Target, a DSBA-like thioredoxin domain protein from Erythrobacteraceae: MKTFAYAAAAALAFTAAPAMAQDWYAAQVETETGHRVGNPEAEVQLVEFISYTCPHCAHYAHDADAVMQLQYIPTGKVAVEVRPFIRNPVDLAASLLAGCGDADKFFGNHRAILSRQEVWLQKAMDASPAQTARWGSGSLGSRMRAISSDLGFYDIMESRGYSISEADACLSDETAAQSIIGTTQDAADRLGVPGTPSFALNGSLLQGVHTWPAVKASLDKALTPED

Starting design, an 85-residue minibinder: MALTLEQAKEIVRMFFKKVGRNDEKDLILLAELAQAMSKGDKKEAERLAEIAKKRIGEEALNEFLKFFMFGDIGHNVPLVRYDFN

In silico complex, binder last:
Amino acid sequence: MKTFAYAAAAALAFTAAPAMAQDWYAAQVETETGHRVGNPEAEVQLVEFISYTCPHCAHYAHDADAVMQLQYIPTGKVAVEVRPFIRNPVDLAASLLAGCGDADKFFGNHRAILSRQEVWLQKAMDASPAQTARWGSGSLGSRMRAISSDLGFYDIMESRGYSISEADACLSDETAAQSIIGTTQDAADRLGVPGTPSFALNGSLLQGVHTWPAVKASLDKALTPED
Amino acid sequence: MALTLEQAKEIVRMFFKKVGRNDEKDLILLAELAQAMSKGDKKEAERLAEIAKKRIGEEALNEFLKFFMFGDIGHNVPLVRYDFN
Repeated sequence: MKTFAYAAAAALAFTAAPAMAQDWYAAQVETETGHRVGNPEAEVQLVEFISYTCPHCAHYAHDADAVMQLQYIPTGKVAVEVRPFIRNPVDLAASLLAGCGDADKFFGNHRAILSRQEVWLQKAMDASPAQTARWGSGSLGSRMRAISSDLGFYDIMESRGYSISEADACLSDETAAQSIIGTTQDAADRLGVPGTPSFALNGSLLQGVHTWPAVKASLDKALTPED
Repeated sequence: MALTLEQAKEIVRMFFKKVGRNDEKDLILLAELAQAMSKGDKKEAERLAEIAKKRIGEEALNEFLKFFMFGDIGHNVPLVRYDFN
């Protein structure tokens, strides 16, 4: 009788302990609007509106990435969703590639593209008229492949473990492209997102908050109970 | 959310400062072009681009368009309604 009761109690304790010890940075999912990392029940839900061609977005990612990954998300109190906010066809190509593969590939792809932005964005600024003409004409796939070839996105994706054919499949995904466009339109029209980077906290757009120090201040305030 | 004309003028002023231009009529023309692009008004954007090409040349127009699309224009990133067809 006591041995059976001990075994049952141990089984119940074991079941509860895994839920309490979850690695929240490993909790990565695709949502209808983008990709989220962290506890889905986190009391602080941060949404980041990101354009890959925006220099301020690359700067934000550089400042925020390690702190968010090591000090906020693992607590289970903060979850982060990245939503695309595109303004040009290069943003669309980068967004399609960031979302390539399983949901647990997104944040690595996202980081690899943004961390190399200075080099590939300079190539976009230096593009010839012949290059920019190919970015603006033809099928979705042909335009996205031209951008990816001209800006070196295939080398970035190779560093992430993708073949050219795997990257091309993502670049030709019209359903994903329409979803990214729709998410951008919804952010602008319904949520009033004025540009990038912008942030929403628990469903409310943060006015005048566009840098990591300001985001951090907002997170720390939301995590501090009011008496 | 489309650019207002004043927002578009600020973007053009940033470009003009970078390239050393100061013609007020050219500023307004490029601001109207940027505004048309932000609205997705393809017909108006094409019309204004042809006028701009004649007034400042194709090379300068292409430099402006690249600045508008990819440059550091602060937090007022224009929403372009992208058309795949």

The site ran from the target's T53–H56 segment, across its F85–L92 stretch, to helical patches around M125 and I181. The binder reached it with helix 4 and the C-terminal loop that followed. All structures and binding effects here came from computation, not measurement. Each variant was built on the baseline, meaning the best design so far, and every mutation was in the binder.

## Variant 1: D72V/R81W/F84S

D72V/R81W/F84S sent predicted binding far below the baseline. These loop residues had made three kinds of contact: D72 hydrogen-bonded to target H56, R81 formed a salt bridge with target D189, and F84 lay against target L92, L140 and I181. The mutations removed both charges and a large hydrophobic ring. The variant could not be placed reliably, and any of those losses could have been responsible.

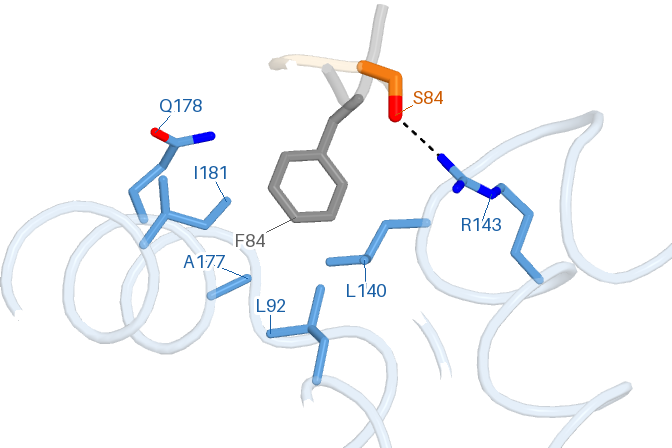
F84S near target L92, L140 and I181, with the old side chain gray, the new one orange and target residues blue. Only one of the repeated predictions is pictured each time, with dashes for its possible hydrogen bonds; a bond that most other predictions lack is treated as absent in the text.

## Variant 2: H75T/V80W

For H75T/V80W, predicted affinity declined sharply. In the binder's loop, H75 had rested against target H56 and H210, and V80 against target R87. Threonine may have been too short to reach both histidines, or tryptophan too bulky beside the arginine, but there was no dependable model to check.

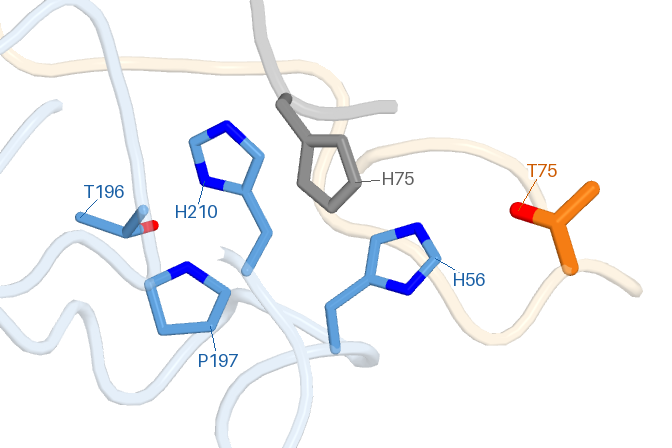
H75T overlaid on the baseline pose, near target H56 and H210.

## Variant 3: K18F/G71L/V80A

Relative to the baseline, K18F/G71L/V80A made a much poorer predicted binder, with no clear placement. K18, in helix 1, had lacked a steady target contact, while loop residue G71 grazed target R87. Leucine may have restricted a backbone turn that glycine allowed, and alanine at 80 offered less surface to that arginine.

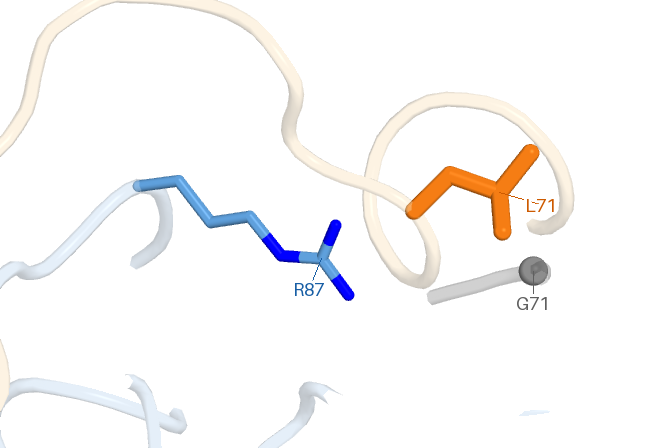
G71L overlaid on the baseline pose, beside target R87.

## Variant 4: D72Q/Y82E

D72Q/Y82E greatly reduced computed binding and left the pose uncertain. Glutamine can hydrogen-bond, but may have been a weaker partner than aspartate for target H56. Further along the binder's loop, Y82 had leaned on target P89, and glutamate was probably a poor substitute for an aromatic face against proline.

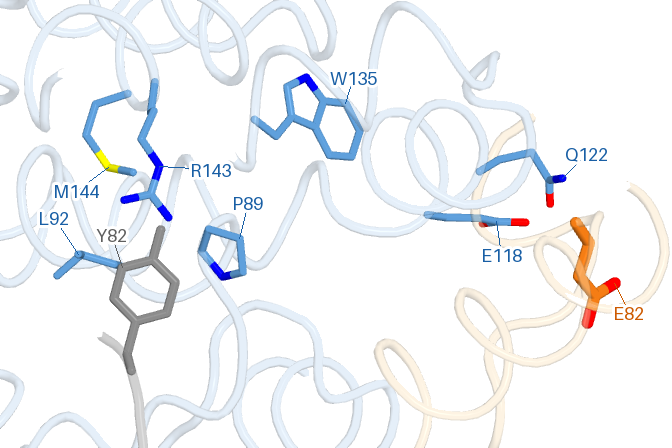
Y82E overlaid on the baseline pose, near target P89, L92 and R143.

## Variant 5: K18Y/M69L/V80T

Predicted binding after K18Y/M69L/V80T deteriorated badly, and no convincing complex emerged. M69, in helix 4, had packed against target N88 and P89 while its backbone hydrogen-bonded to target R87 and N88. Branched leucine could have displaced that backbone. However, the polar threonine at 80 and the helix 1 mutation were also possible causes.

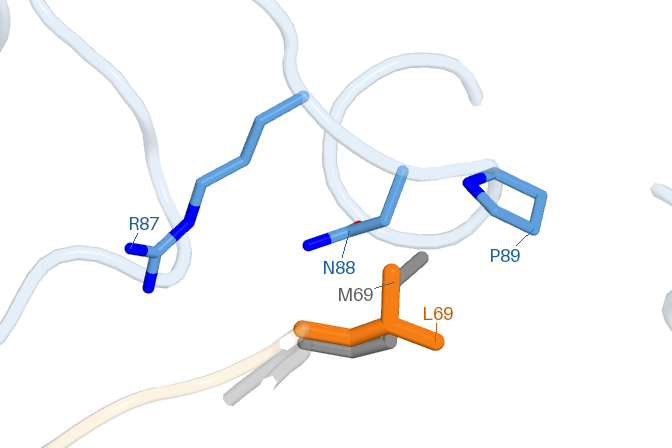
M69L overlaid on the baseline pose, with target R87, N88 and P89.

## Variant 6: F67I/M69L

With F67I/M69L, interaction with the target was predicted to be strongly disfavoured. F67 had no consistent target contact, so contacts could not explain its role, though isoleucine might have disturbed helix 4. The pose was again unresolved. A second loss involving M69L hinted that flexible methionine suited target N88 and P89, but that mutation was never tried alone.

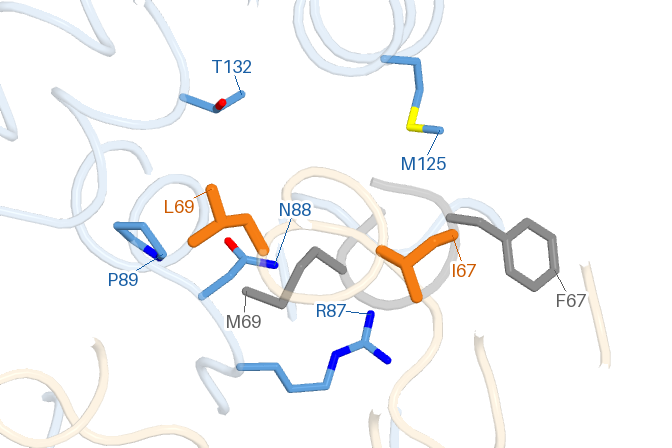
M69L and F67I, with target R87, N88, P89, M125 and T132.

## Variant 7: L79K/F84L

L79K/F84L took modelled binding far below the baseline, with no trustworthy pose. Loop residue L79 had sat against target F85 and A188, where lysine would have introduced a positive charge. Leucine kept position 84 hydrophobic, but may have filled the space by target L92, L140 and I181 less fully than the ring.

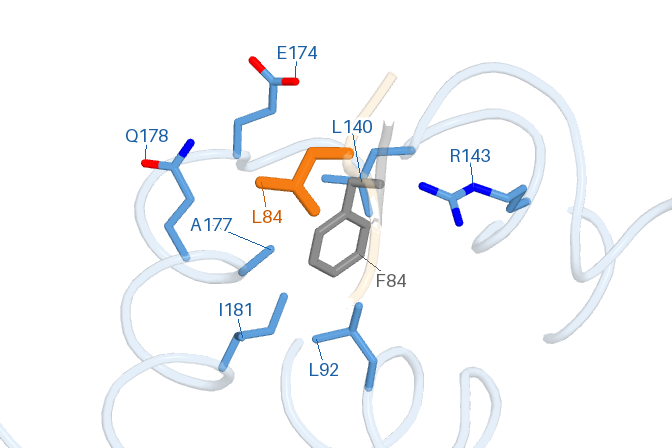
F84L among target L92, L140 and I181.

## Variant 8: L79K/R81I

For L79K/R81I, computed affinity declined, so the starting design remained the baseline. Isoleucine could not replace R81's salt bridge to target D189, and lysine again replaced the leucine beside target F85 and A188. Either could have mattered, and the model was too uncertain to show new contacts.

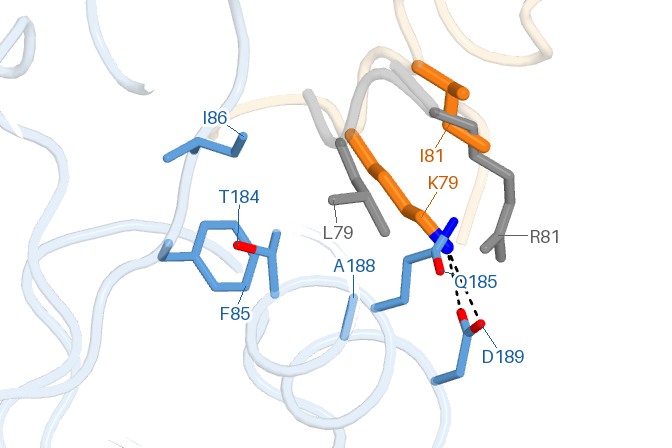
L79K and R81I, with target F85, A188 and D189.

## Variant 9: N62H/G74S/V77Y

Relative to the baseline, N62H/G74S/V77Y made a better predicted binder, and all three mutations were carried forward. In helix 4, N62 had only brushed target P129, whereas H62 packed against target S128, P129 and T132 and hydrogen-bonded to T132.

The loop showed less gain. Position 74 traded a faint contact with target T196 for faint ones with H56 and R87. V77 had packed against target R87 and G195, while Y77 merely skimmed target P194 and G195. The histidine ring's added reach was the most plausible explanation, although no variant isolated it.

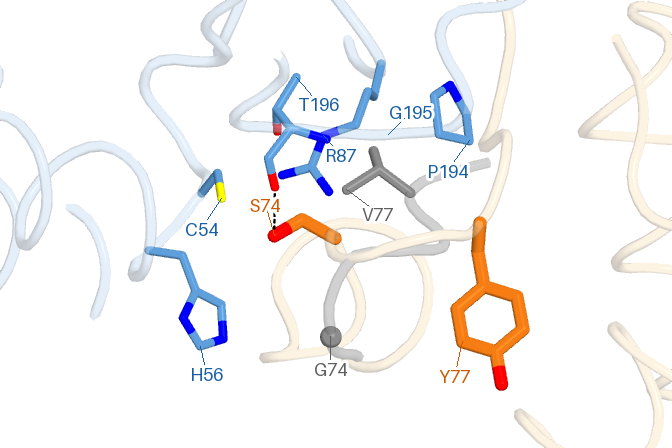
V77Y and G74S, with target H56, R87, P194, G195 and T196.

## Variant 10: K66R/Y82E/N85T

K66R/Y82E/N85T reduced expected binding severely, leaving no credible pose. K66, in helix 4, had hydrogen-bonded to the backbone of target M125 and A127, a geometry that arginine's broader tip might not match. Y82E again removed a ring, which in this baseline contacted target I86, N88 and P89. The binder's terminal N85 had hardly touched target R143.

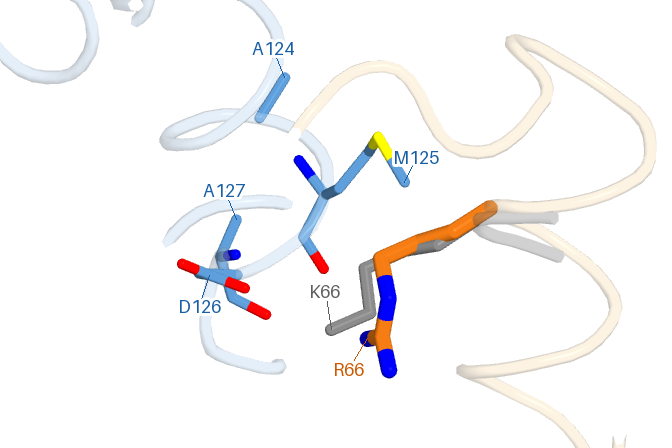
K66R overlaid on the baseline pose, beside target A124 through A127.

## Variant 11: S74G/V80I

Predicted binding after S74G/V80I improved, and this became the baseline. The restored glycine kept a light touch on target H56 and lost the one on R87. V80 had by then only grazed target I86 and R87, and I80 grazed just R87. These contacts did not explain the gain, though the loop may have settled more comfortably. Serine at 74 was evidently dispensable.

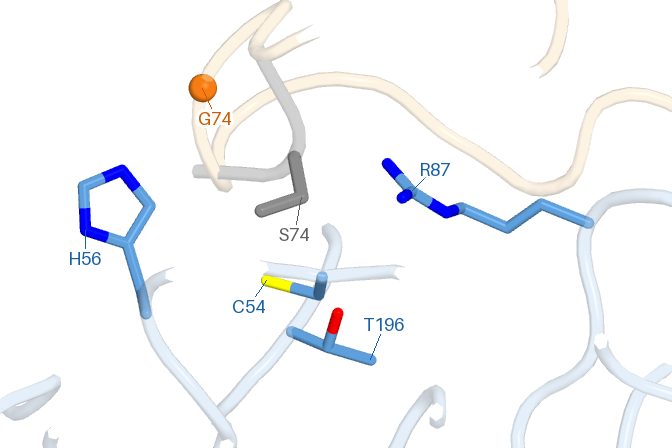
S74G near target C54, H56, R87 and T196.

## Variant 12: K66Y/F84Y

With K66Y/F84Y, the modelled interaction was heavily disfavoured and its geometry unclear. Tyrosine at 66 lacked the flexible, charged arm that had reached the backbone of target M125 and A127. At 84, it added a hydroxyl to a ring lying against target I86, L92 and I181, whose side chains offered no hydrogen-bond partner. Either mismatch could have been costly.

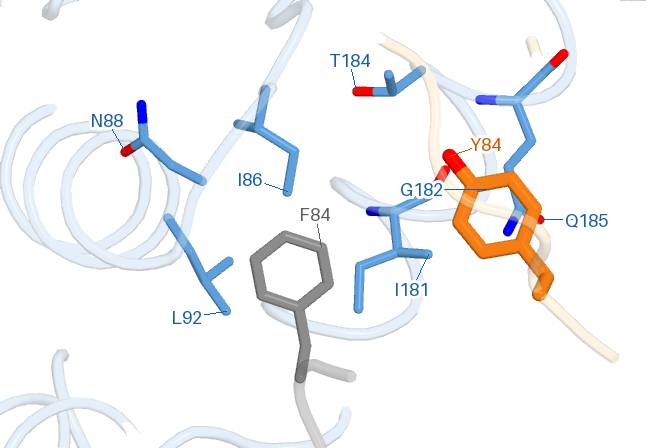
F84Y overlaid on the baseline pose, among target I86, L92 and I181.

## Variant 13: I73E/I80E

I73E/I80E drove predicted binding steeply down from the baseline. Both loop isoleucines had made only marginal contact with target R87, so lost contacts explained little. Glutamates near an arginine might look attractive, but no reliable complex formed in the model. The hydrophobic side chains may instead have supported the loop's own shape.

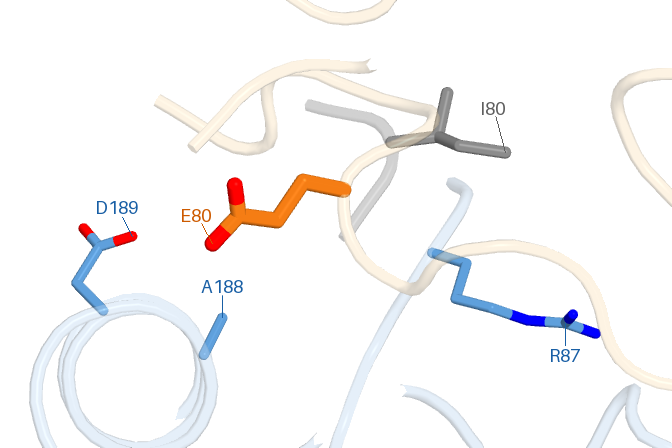
I80E overlaid on the baseline pose, with target R87, A188 and D189.

## Variant 14: L79D/D83F

For L79D/D83F, predicted affinity improved, and both mutations joined the baseline. L79 had contacted target F85, T184, Q185 and A188, while D79 kept only T184. D83's backbone hydrogen bond to target R143 gave way to F83 packing against target N88 and P89.

Elsewhere, binder Y82 lost its contact with target P89, F70 gained target T53 and L121, and F84 gained target R87. This suggested that the loop had reseated, with a new ring covering the proline, although the two mutations were not separated. Position 79 did not have to be hydrophobic in this setting.

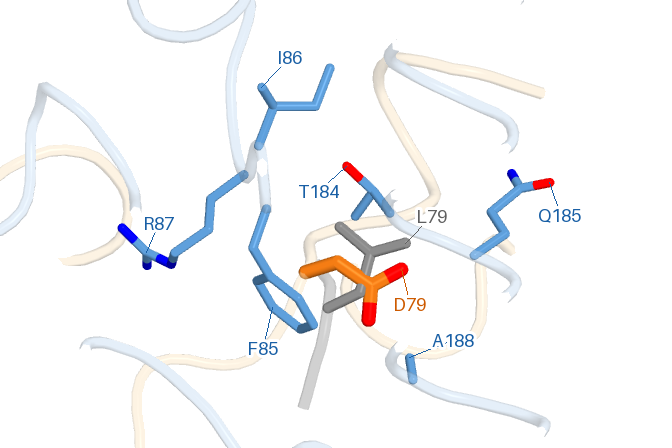
L79D near target F85, T184, Q185 and A188.

## Variant 15: F70Y/D72L

Relative to the baseline, F70Y/D72L made a far poorer predicted binder that could not be positioned with confidence. F70, in helix 4, had occupied a largely hydrophobic pocket formed by target T53, N88, V90, L121, A124, M125 and W135, where an extra hydroxyl may not have fitted. D72 had touched target P55 and hydrogen-bonded to target H56, a bond leucine's side chain could not make.

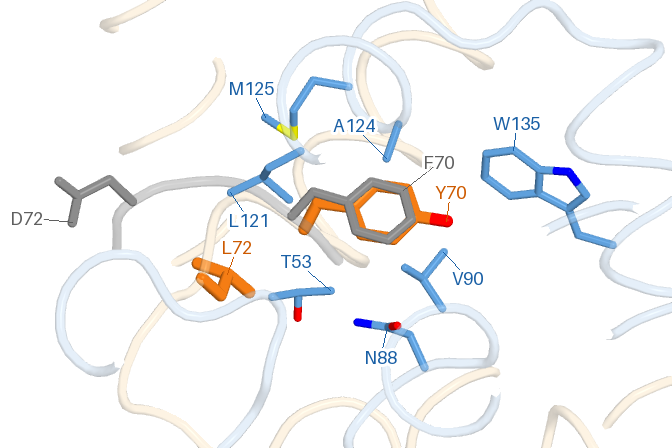
F70Y and D72L, with target T53, V90, L121, M125 and W135.

## The final design

Variant 14 was the best overall, with far better predicted binding than the start and a confidently modelled interface. It carried N62H/V77Y/L79D/V80I/D83F, position 74 having returned to glycine.

Final sequence: MALTLEQAKEIVRMFFKKVGRNDEKDLILLAELAQAMSKGDKKEAERLAEIAKKRIGEEALHEFLKFFMFGDIGHNYPDIRYFFN

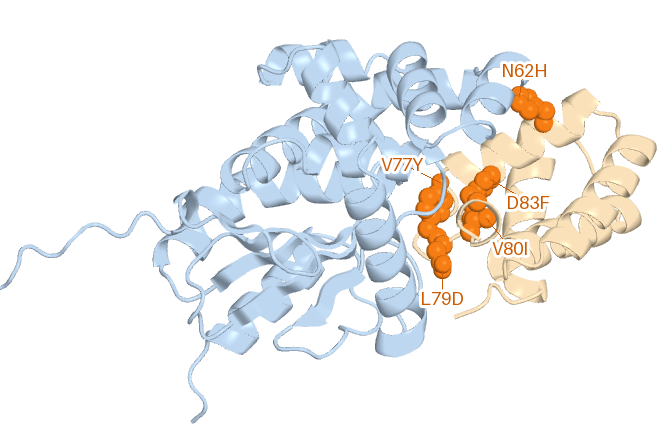
The final complex, with the target pale blue, the binder pale orange and side chains that differ from the start as orange spheres.

Because mutations always came in groups, preferences at single positions remained inferences. On binder helix 4, the predictions favoured phenylalanine at 70 for the hydrophobic pocket, lysine at 66 for the backbone of target M125 and A127, histidine at 62 for target T132, and methionine at 69 beside target N88. Target R87 acted as a hub in the final model, hydrogen-bonding to binder Y77 and to the backbone of binder F68, M69 and P78.

In the binder's loop, they favoured aspartate at 72 and histidine at 75 against target H56, and arginine at 81 opposite target D189. Phenylalanines at 83 and 84 covered target P89 and the target's I86, L92 and I181 patch, respectively. Glycines at 71 and 74 and isoleucines at 73 and 80 completed the preferred loop, with aspartate accepted at 79.

The predictions disfavoured combinations that added hydroxyls to F70 or F84, shrank F84, replaced K66, M69, D72 or R81, or introduced lysine at 79 or glutamate at 73, 80 or 82.